# Fitting a minibinder to the FKBP-type domain of trigger factor

The FKBP-type PPIase domain of Ehrlichia chaffeensis trigger factor presents aromatic and aliphatic side chains among stretches of exposed backbone. A binder has to cover the greasy surface while giving the peptide groups it buries new hydrogen-bond partners in place of water.

Target sequence: SDKLVIDYQNKIKGKILRGGSAKDFVLVLGKGVALREFEDQLIGMKVGESKTFPLTFPNDYGMVHLAGKTTDMSVTVKSVYVMKGM

Starting minibinder, 73 residues: SIEFLLSPRALAFIPLILGPKEFRKILKQATPEQIEKMEKLIIRMLDDEENFDENFEKFRKVIQEVIEKIANQ

Folding the sequences together gives this model.
Amino acid sequence: SDKLVIDYQNKIKGKILRGGSAKDFVLVLGKGVALREFEDQLIGMKVGESKTFPLTFPNDYGMVHLAGKTTDMSVTVKSVYVMKGM
Amino acid sequence: SIEFLLSPRALAFIPLILGPKEFRKILKQATPEQIEKMEKLIIRMLDDEENFDENFEKFRKVIQEVIEKIANQ
């Protein structure tokens, strides 16, 4: 499993969602600590690469106005580390 | 408590790359001190709009600490 350091920004209709952005966020793939749809979009991304993609929130998401909604997620990969003990 | 952190009110504050399932997994790996800190920060975010951004950043940092712990397992 890879550990990534990313910046991300989540928007609806061109506006950044409150709590929807971060810089230097540490994420590990394959350990179930981020939405699967989000993780799947990061597979194969290279350091310095940016990607914008639709992200659909689960129907049981805690913010009811986002449950089942699709947003525009932008991600920049800043670092990739291969985790020991894989 | 973990029960409070998984309530609808608290789930409104989790980083928008996580769902309730993912947050539950993170909470199972958090220390009691980290659980208490997250609870206090959510209460501050509910009560103190002026300092929302600062408290959210602190909350996100605790989540990142636990994610880092999971990554090293």
């Amino acid at each position: 499993s890879d550990k990534l350091v990313i910046d991300y920004q989540n928007k609806i209709k061109g506006k950044i969602l409150r709590g929807g952005s971060a810089k230097d966020f540490v994420l590990v793939l394959g350990k179930g600590v981020a939405l699967r749809e989000f993780e799947d979009q990061l597979i194969g991304m290279k350091v310095g690469e940016s990607k914008t993609f639709p992200l659909t929130f689960p129907n049981d998401y805690g913010m009811v106005h986002l449950a089942g909604k699709t947003t525009d997620m932008s991600v920049t990969v800043k670092s990739v580390y291969v985790m020991k003990g894989m | 408590s973990i029960e409070f952190l998984l309530s609808p009110r608290a789930l409104a504050f989790i980083p928008l790359i996580l769902g309730p399932k993912e947050f539950r997994k993170i909470l199972k790996q958090a220390t009691p001190e980290q659980i208490e800190k997250m609870e206090k920060l959510i209460i501050r975010m509910l009560d103190d709009e002026e300092n929302f951004d600062e408290n959210f950043e602190k909350f996100r940092k605790v989540i990142q600490e636990v994610i880092e712990k999971i990554a090293n397992q």

At the outset, a binder loop sets Leu16 and Ile17 against the target's aromatic residues. Helix 3 meets the target loop around Val33, and helix 5 runs past target Phe25. All structures and binding outcomes here are computed rather than measured. Each variant is built on the best design so far, the incumbent, and compared with it.

## 1. Phe52→Tyr + Arg60→Leu

With these edits, interaction with the target is predicted to be favored. Tyr52 keeps the contact with target Arg18, while Leu60 leaves target Ala22 but stays on Phe25. Binder Leu16 gains a backbone hydrogen bond to target Gly19. Leucine may suit the aromatic surface better than arginine, though neither edit is isolated. Both carry forward.

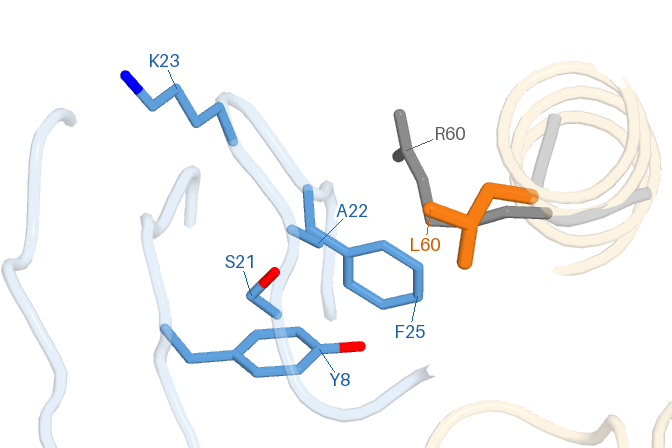
Arg60→Leu, with the old side chain gray, the new one orange, and target residues including Ala22 and Phe25 blue. In every panel, a dashed line is a polar contact in that particular model; some don't hold up in repeat predictions, and the text doesn't count them.

## 2. Ala12→Leu + Glu22→Tyr

With this pair, the binder's predicted hold loosens sharply. Glu22 lies along target Val33, Ala34 and Leu35, whereas tyrosine reaches only Val33, suggesting that the ring fits this loop poorly. Binder Ile26 and Ile70 also lose contacts, and position 12 remains peripheral.

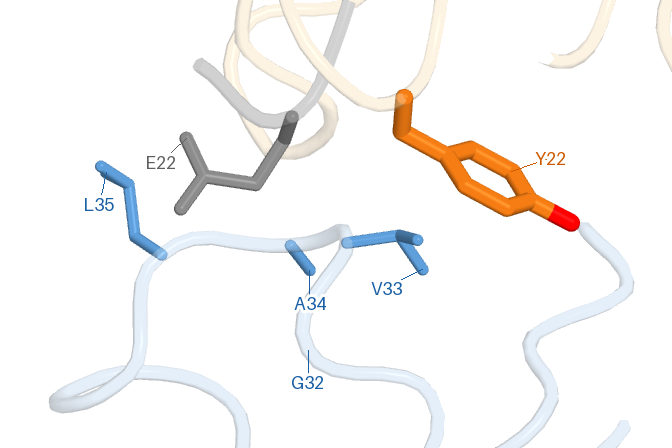
Glu22→Tyr beside target Val33, Ala34 and Leu35.

## 3. Ile26→Phe + Glu49→Trp

This variant is predicted to bind far less favorably than the incumbent. Trp49 gives up the salt bridge to target Arg18 and finds no stable replacement, while Phe26 only grazes target Val33, where isoleucine sits snugly. Either loss could matter.

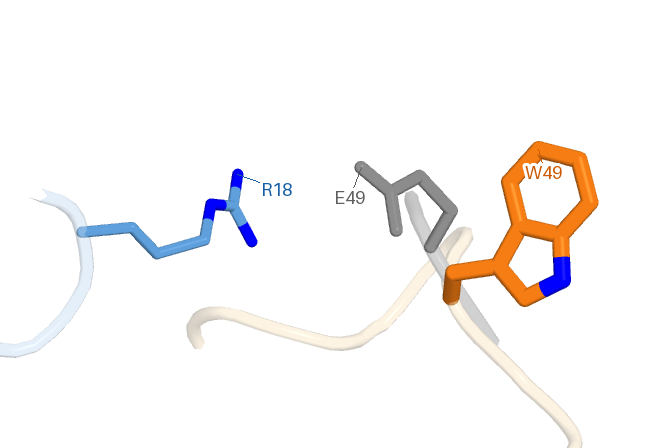
Glu49→Trp near target Arg18.

## 4. Leu16→Ala + Glu22→Asp + Gln64→Glu + Glu68→Lys

Under these edits, the modeled interaction is strongly disfavored. Leu16 spans a patch including target Leu17, Phe57 and Leu66, of which alanine covers only Phe57. Lys68 also breaks the salt bridge to target Lys3. New hydrogen bonds to the target backbone apparently cannot repay the lost burial and charge pairing.

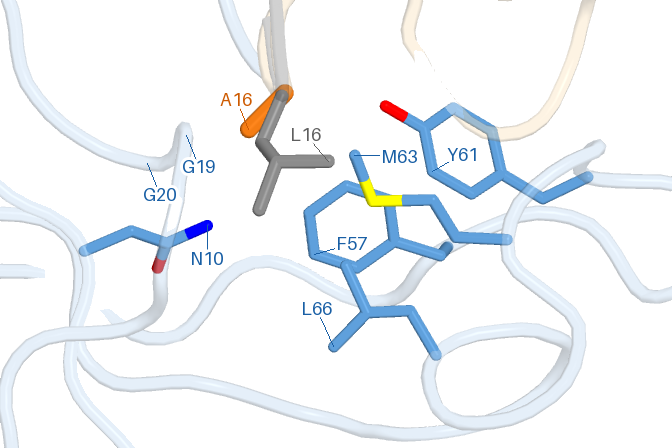
Leu16→Ala among target Phe57, Tyr61 and Leu66.

## 5. Glu22→Tyr + Phe56→Asn

Here the computed hold weakens greatly. Tyr22 again lets go of target Ala34 and Leu35, and Asn56 removes the ring that covers target Gly19. The repeat casts suspicion on Tyr22, although it has a companion edit each time.

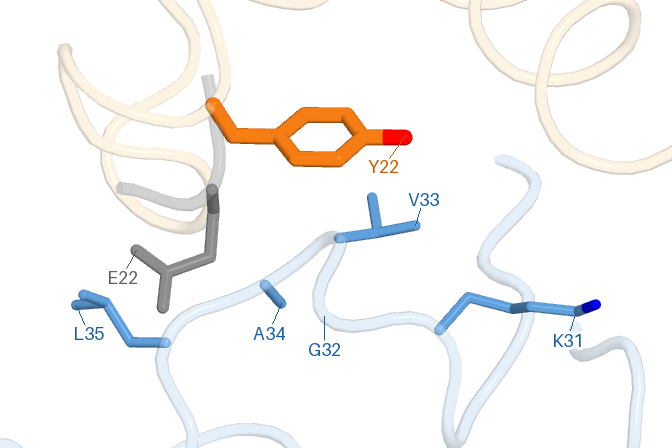
Glu22→Tyr along the target loop from Lys31 to Leu35.

## 6. Ile17→Leu + Leu18→Ile + Glu49→Ser + Asn72→Phe

This variant's computed binding is less favorable than the incumbent's. The swapped loop isomers keep their contacts, and Phe72 settles against target Met83. Ser49 cannot form the salt bridge to target Arg18, the most visible cost, though a subtler misfit in the loop is possible.

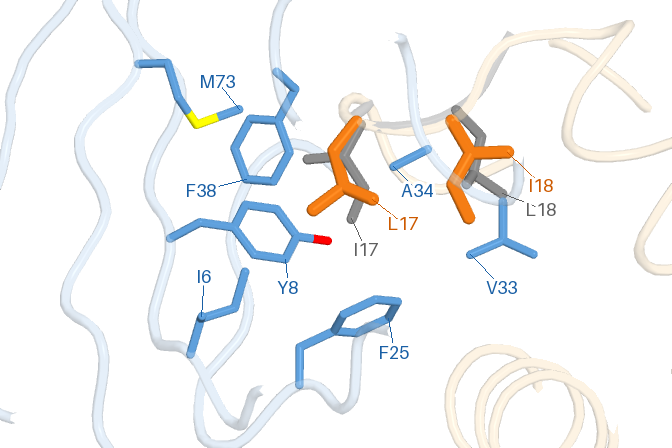
Ile17→Leu + Leu18→Ile near target Tyr8, Phe25 and Phe38.

## 7. Pro15→Trp + Gln64→Met

Interaction is predicted to be heavily disfavored in this variant. The complex cannot be modeled reliably, so contacts offer no explanation. Proline may help preshape the binding loop, but that is conjecture.

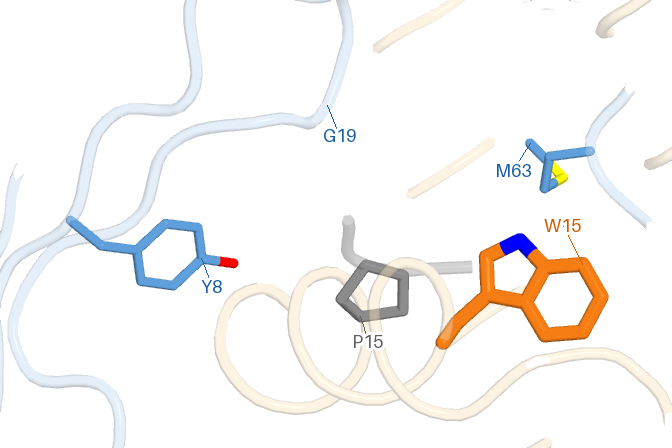
Pro15→Trp with target Tyr8, Gly19 and Met63.

## 8. Gly19→Glu + Glu22→Trp

With these edits, the expected grip slackens markedly. Glu19 gains a backbone hydrogen bond to target Val33, but Trp22 shifts from target Ala34 and Leu35 toward Lys31 and Gly32. Binder Leu18 and Lys25 lose their hydrogen bonds, as though the added bulk displaces the neighboring chain.

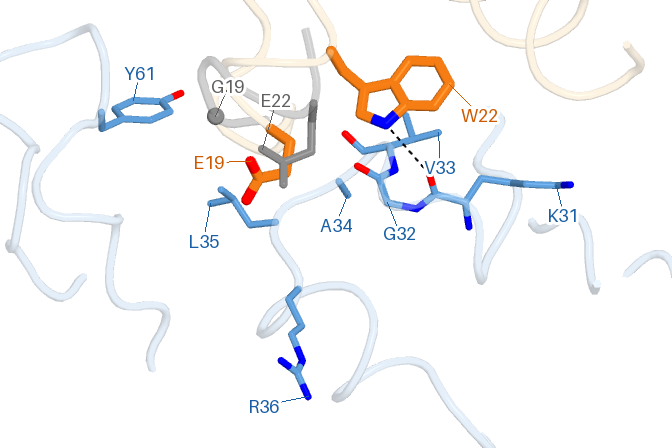
Gly19→Glu + Glu22→Trp beside target Lys31, Val33 and Leu35.

## 9. Ala12→Glu + Gln64→Asn

This variant is predicted to bind more favorably than the incumbent. Where Gln64 simply rests on target Phe25, Asn64 also hydrogen-bonds to the backbone of target Asp24 and Val26. The shorter amide seems well matched to that strand and is the likelier contributor, since position 12 still only brushes target Met63. Both edits are kept.

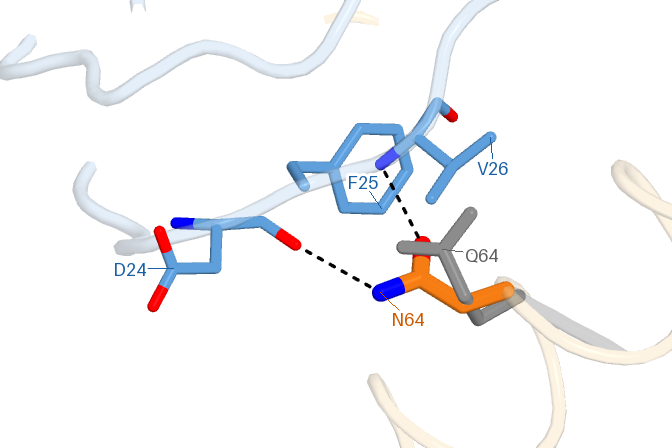
Gln64→Asn against target Asp24, Phe25 and Val26.

## 10. Leu18→Met + Gly19→Ala + Tyr52→Leu + Ile70→Gln

Under this combination, the computed interaction is strongly disfavored. Leu52 and Gln70 lose target Arg18 and Lys31, respectively. The loop also rearranges: Met18 moves to target Phe25, Ala19 meets target Tyr61, and nearby Glu22 leaves target Ala34 and Leu35. No single cause can be separated out.

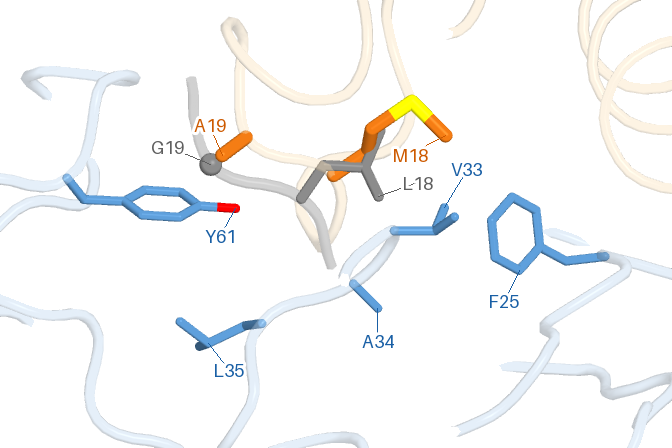
Leu18→Met + Gly19→Ala near target Phe25, Ala34 and Tyr61.

## 11. Leu16→Ile + Leu18→Met + Met38→Phe + Leu46→Ile

With these edits, the predicted hold tightens. Ile16 retains target Phe57 and Leu66, adds Asn10, and switches its backbone hydrogen bond from target Gly19 to Tyr61. Met18 trades target Ala34 and Tyr61 for Val33. Binder Phe38 and Ile46 make no lasting target contact, so any contribution is presumably through the binder's fold. Credit cannot be divided, and all four carry forward.

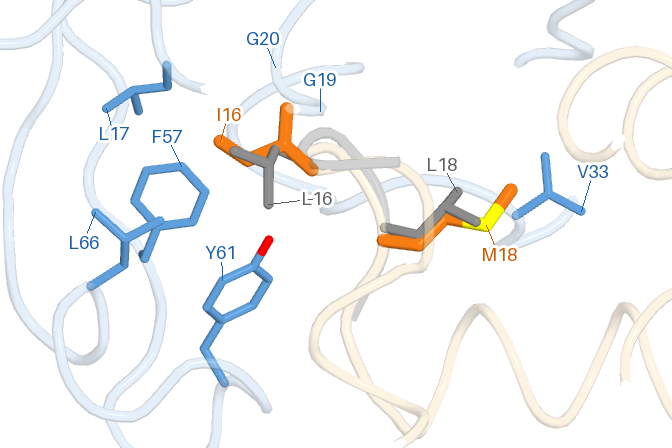
Leu16→Ile + Leu18→Met among target Val33, Phe57, Tyr61 and Leu66.

## 12. Glu3→Pro + Lys69→Val

The modeled variant binds about as favorably as the incumbent, which stays. Neither position steadily engages the target before or after, consistent with a neutral result.

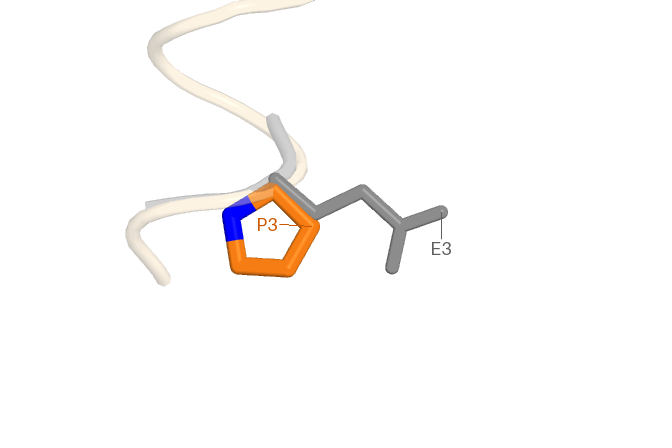
Glu3→Pro, with no target residue close enough to draw.

## 13. Ile17→Val + Ile70→Val

This pair is predicted to disfavor the interaction. Both valines keep their predecessors' partners, but each is a carbon smaller. Val17 may fill the space among target Tyr8, Phe25 and Phe38 less completely, and binder Ile63 and Ile67 lose target Phe25 and Leu27, respectively.

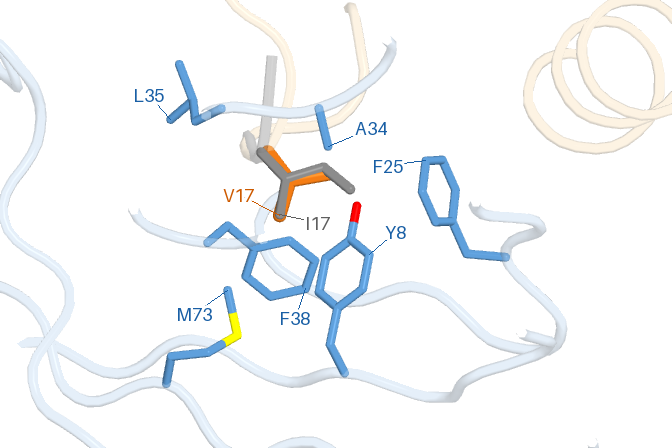
Ile17→Val among target Tyr8, Phe25 and Phe38.

## 14. Ile17→Val + Gln73→Lys

With this pairing, the computed hold also loosens. Lys73 gives up only a glancing touch on target Lys31, while the losses at binder Ile63 and Ile67 recur. The shared Val17 is therefore the probable cause.

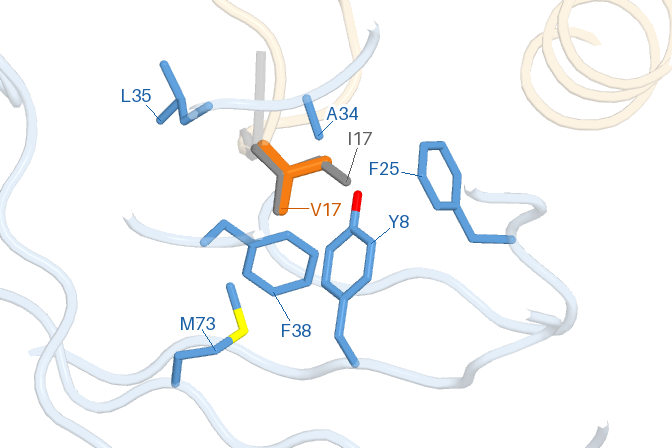
Ile17→Val with target Tyr8, Phe25, Leu35 and Phe38.

## 15. Leu60→Tyr + Glu68→Arg

In predicted binding, this variant roughly matches the incumbent, and it is not adopted. Tyr60 adds a hydrogen bond to the backbone of target Lys23, while Arg68 forfeits the salt bridge to target Lys3. The effects may cancel, or both may be small.

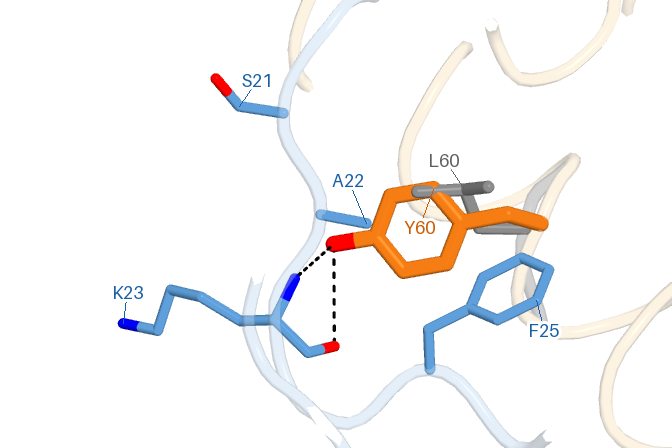
Leu60→Tyr beside target Ala22, Lys23 and Phe25.

## 16. Phe13→Tyr + Arg44→Ala

Under these edits, interaction is expected to be essentially unaffected. Neither the old nor the new side chains hold on to the target, and the incumbent stands.

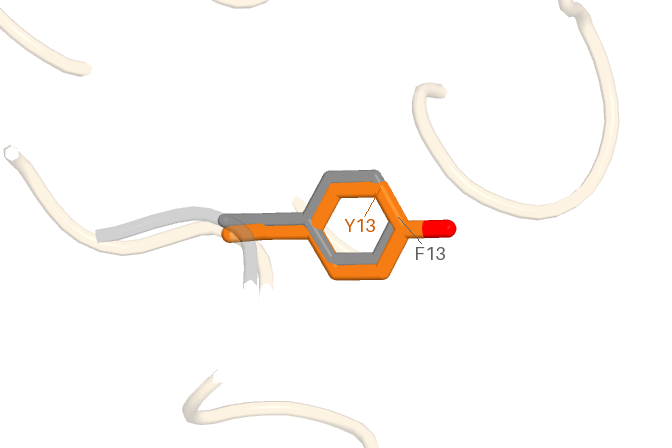
Phe13→Tyr, with no target residue within drawing range.

## 17. Glu12→Asp + Gly19→Leu + Ile67→Asn + Glu68→Phe

Here the predicted hold becomes much looser. Asn67 hydrogen-bonds to the backbone of target Val26 but abandons Phe25 and Leu27, and Phe68 loses the salt bridge to target Lys3. Leu19 meets target Ala34 as binder Glu22 leaves it, again suggesting crowding when Gly19 is replaced. Asp12 stays marginal.

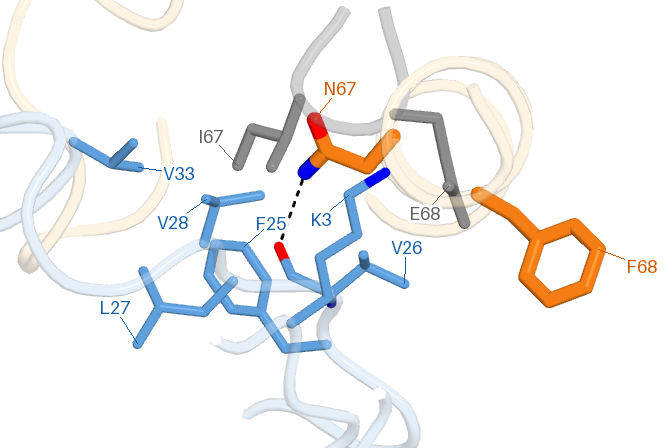
Ile67→Asn + Glu68→Phe near target Lys3, Phe25, Val26 and Leu27.

## 18. Ile16→Phe + Glu22→Asp

This variant is expected to bind less favorably than the incumbent. Phe16 leaves target Asn10 but reaches Arg18, Gly19 and Met63, and Asp22 exchanges packing against target Leu35 for a hydrogen bond to its backbone. Binder Ile17 loses target Ala34. These mixed changes do not clearly explain the decline.

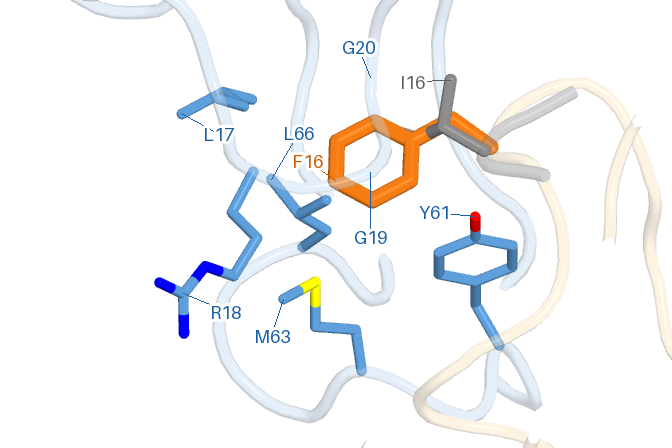
Ile16→Phe among target Arg18, Gly19, Met63 and Leu66.

## 19. Lys25→Phe + Tyr52→Phe

With this pair, the predicted interaction is about unchanged, and neither edit is kept. Binder position 25 moves from target Gly32 to Val33. Phe52 still lies against target Arg18, suggesting that the ring matters more than the hydroxyl.

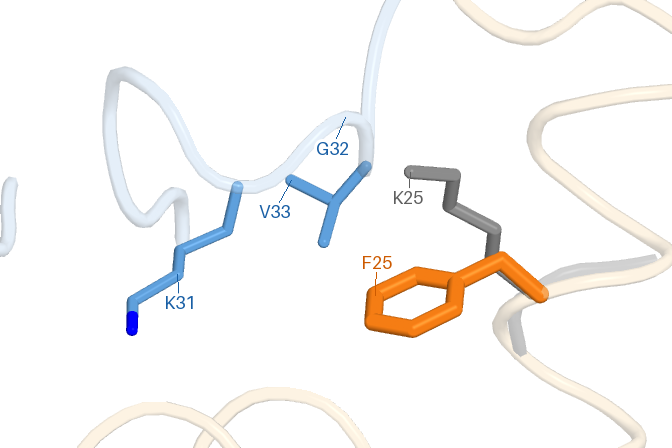
Lys25→Phe beside target Lys31, Gly32 and Val33.

## What this target wants from a binder

The best design is variant 11, predicted to bind far better than the start. It carries Ala12→Glu + Leu16→Ile + Leu18→Met + Met38→Phe + Leu46→Ile + Phe52→Tyr + Arg60→Leu + Gln64→Asn.

Final sequence: SIEFLLSPRALEFIPIIMGPKEFRKILKQATPEQIEKFEKLIIRMIDDEENYDENFEKFLKVINEVIEKIANQ

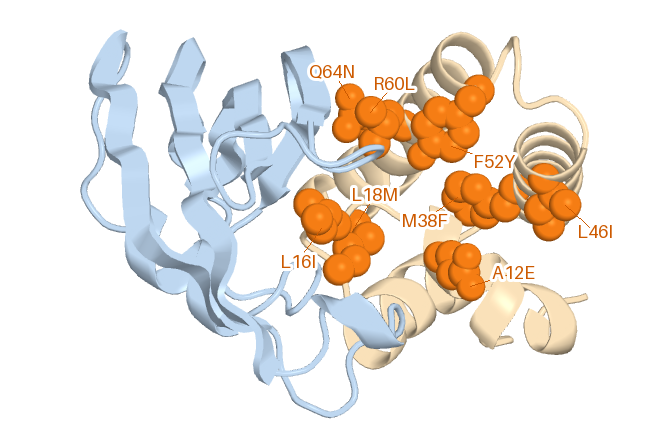
The final complex, with the target pale blue, the binder pale orange, and side chains that differ from the start as orange spheres.

The predictions favor a binder loop with substantial aliphatic side chains: isoleucine or leucine at 16 against target Phe57 and Leu66, and isoleucine at 17 among target Tyr8, Phe25 and Phe38. The loop's backbone supplies hydrogen bonds to target Tyr61 and Leu35. Just beyond, glycine at 19 and glutamate at 22 appear to let the binder lie close along target Val33 to Leu35.

On helix 5, they favor hydrophobic side chains at 60, 63 and 67 around target Phe25, with asparagine at 64 bonding to the strand backbone. Binder Glu49 and an aromatic ring at 52 engage target Arg18, while binder Glu68 pairs with target Lys3, though the need for that bridge is less certain.

Because the edits come in groups, the cautions are inferences. The predictions argue against shrinking binder residues 16 or 17, replacing Pro15 or Gly19, putting a large ring at 22, making 67 polar, or removing the charge at 49. An extra hydrogen bond does not reliably make up for lost hydrophobic fit.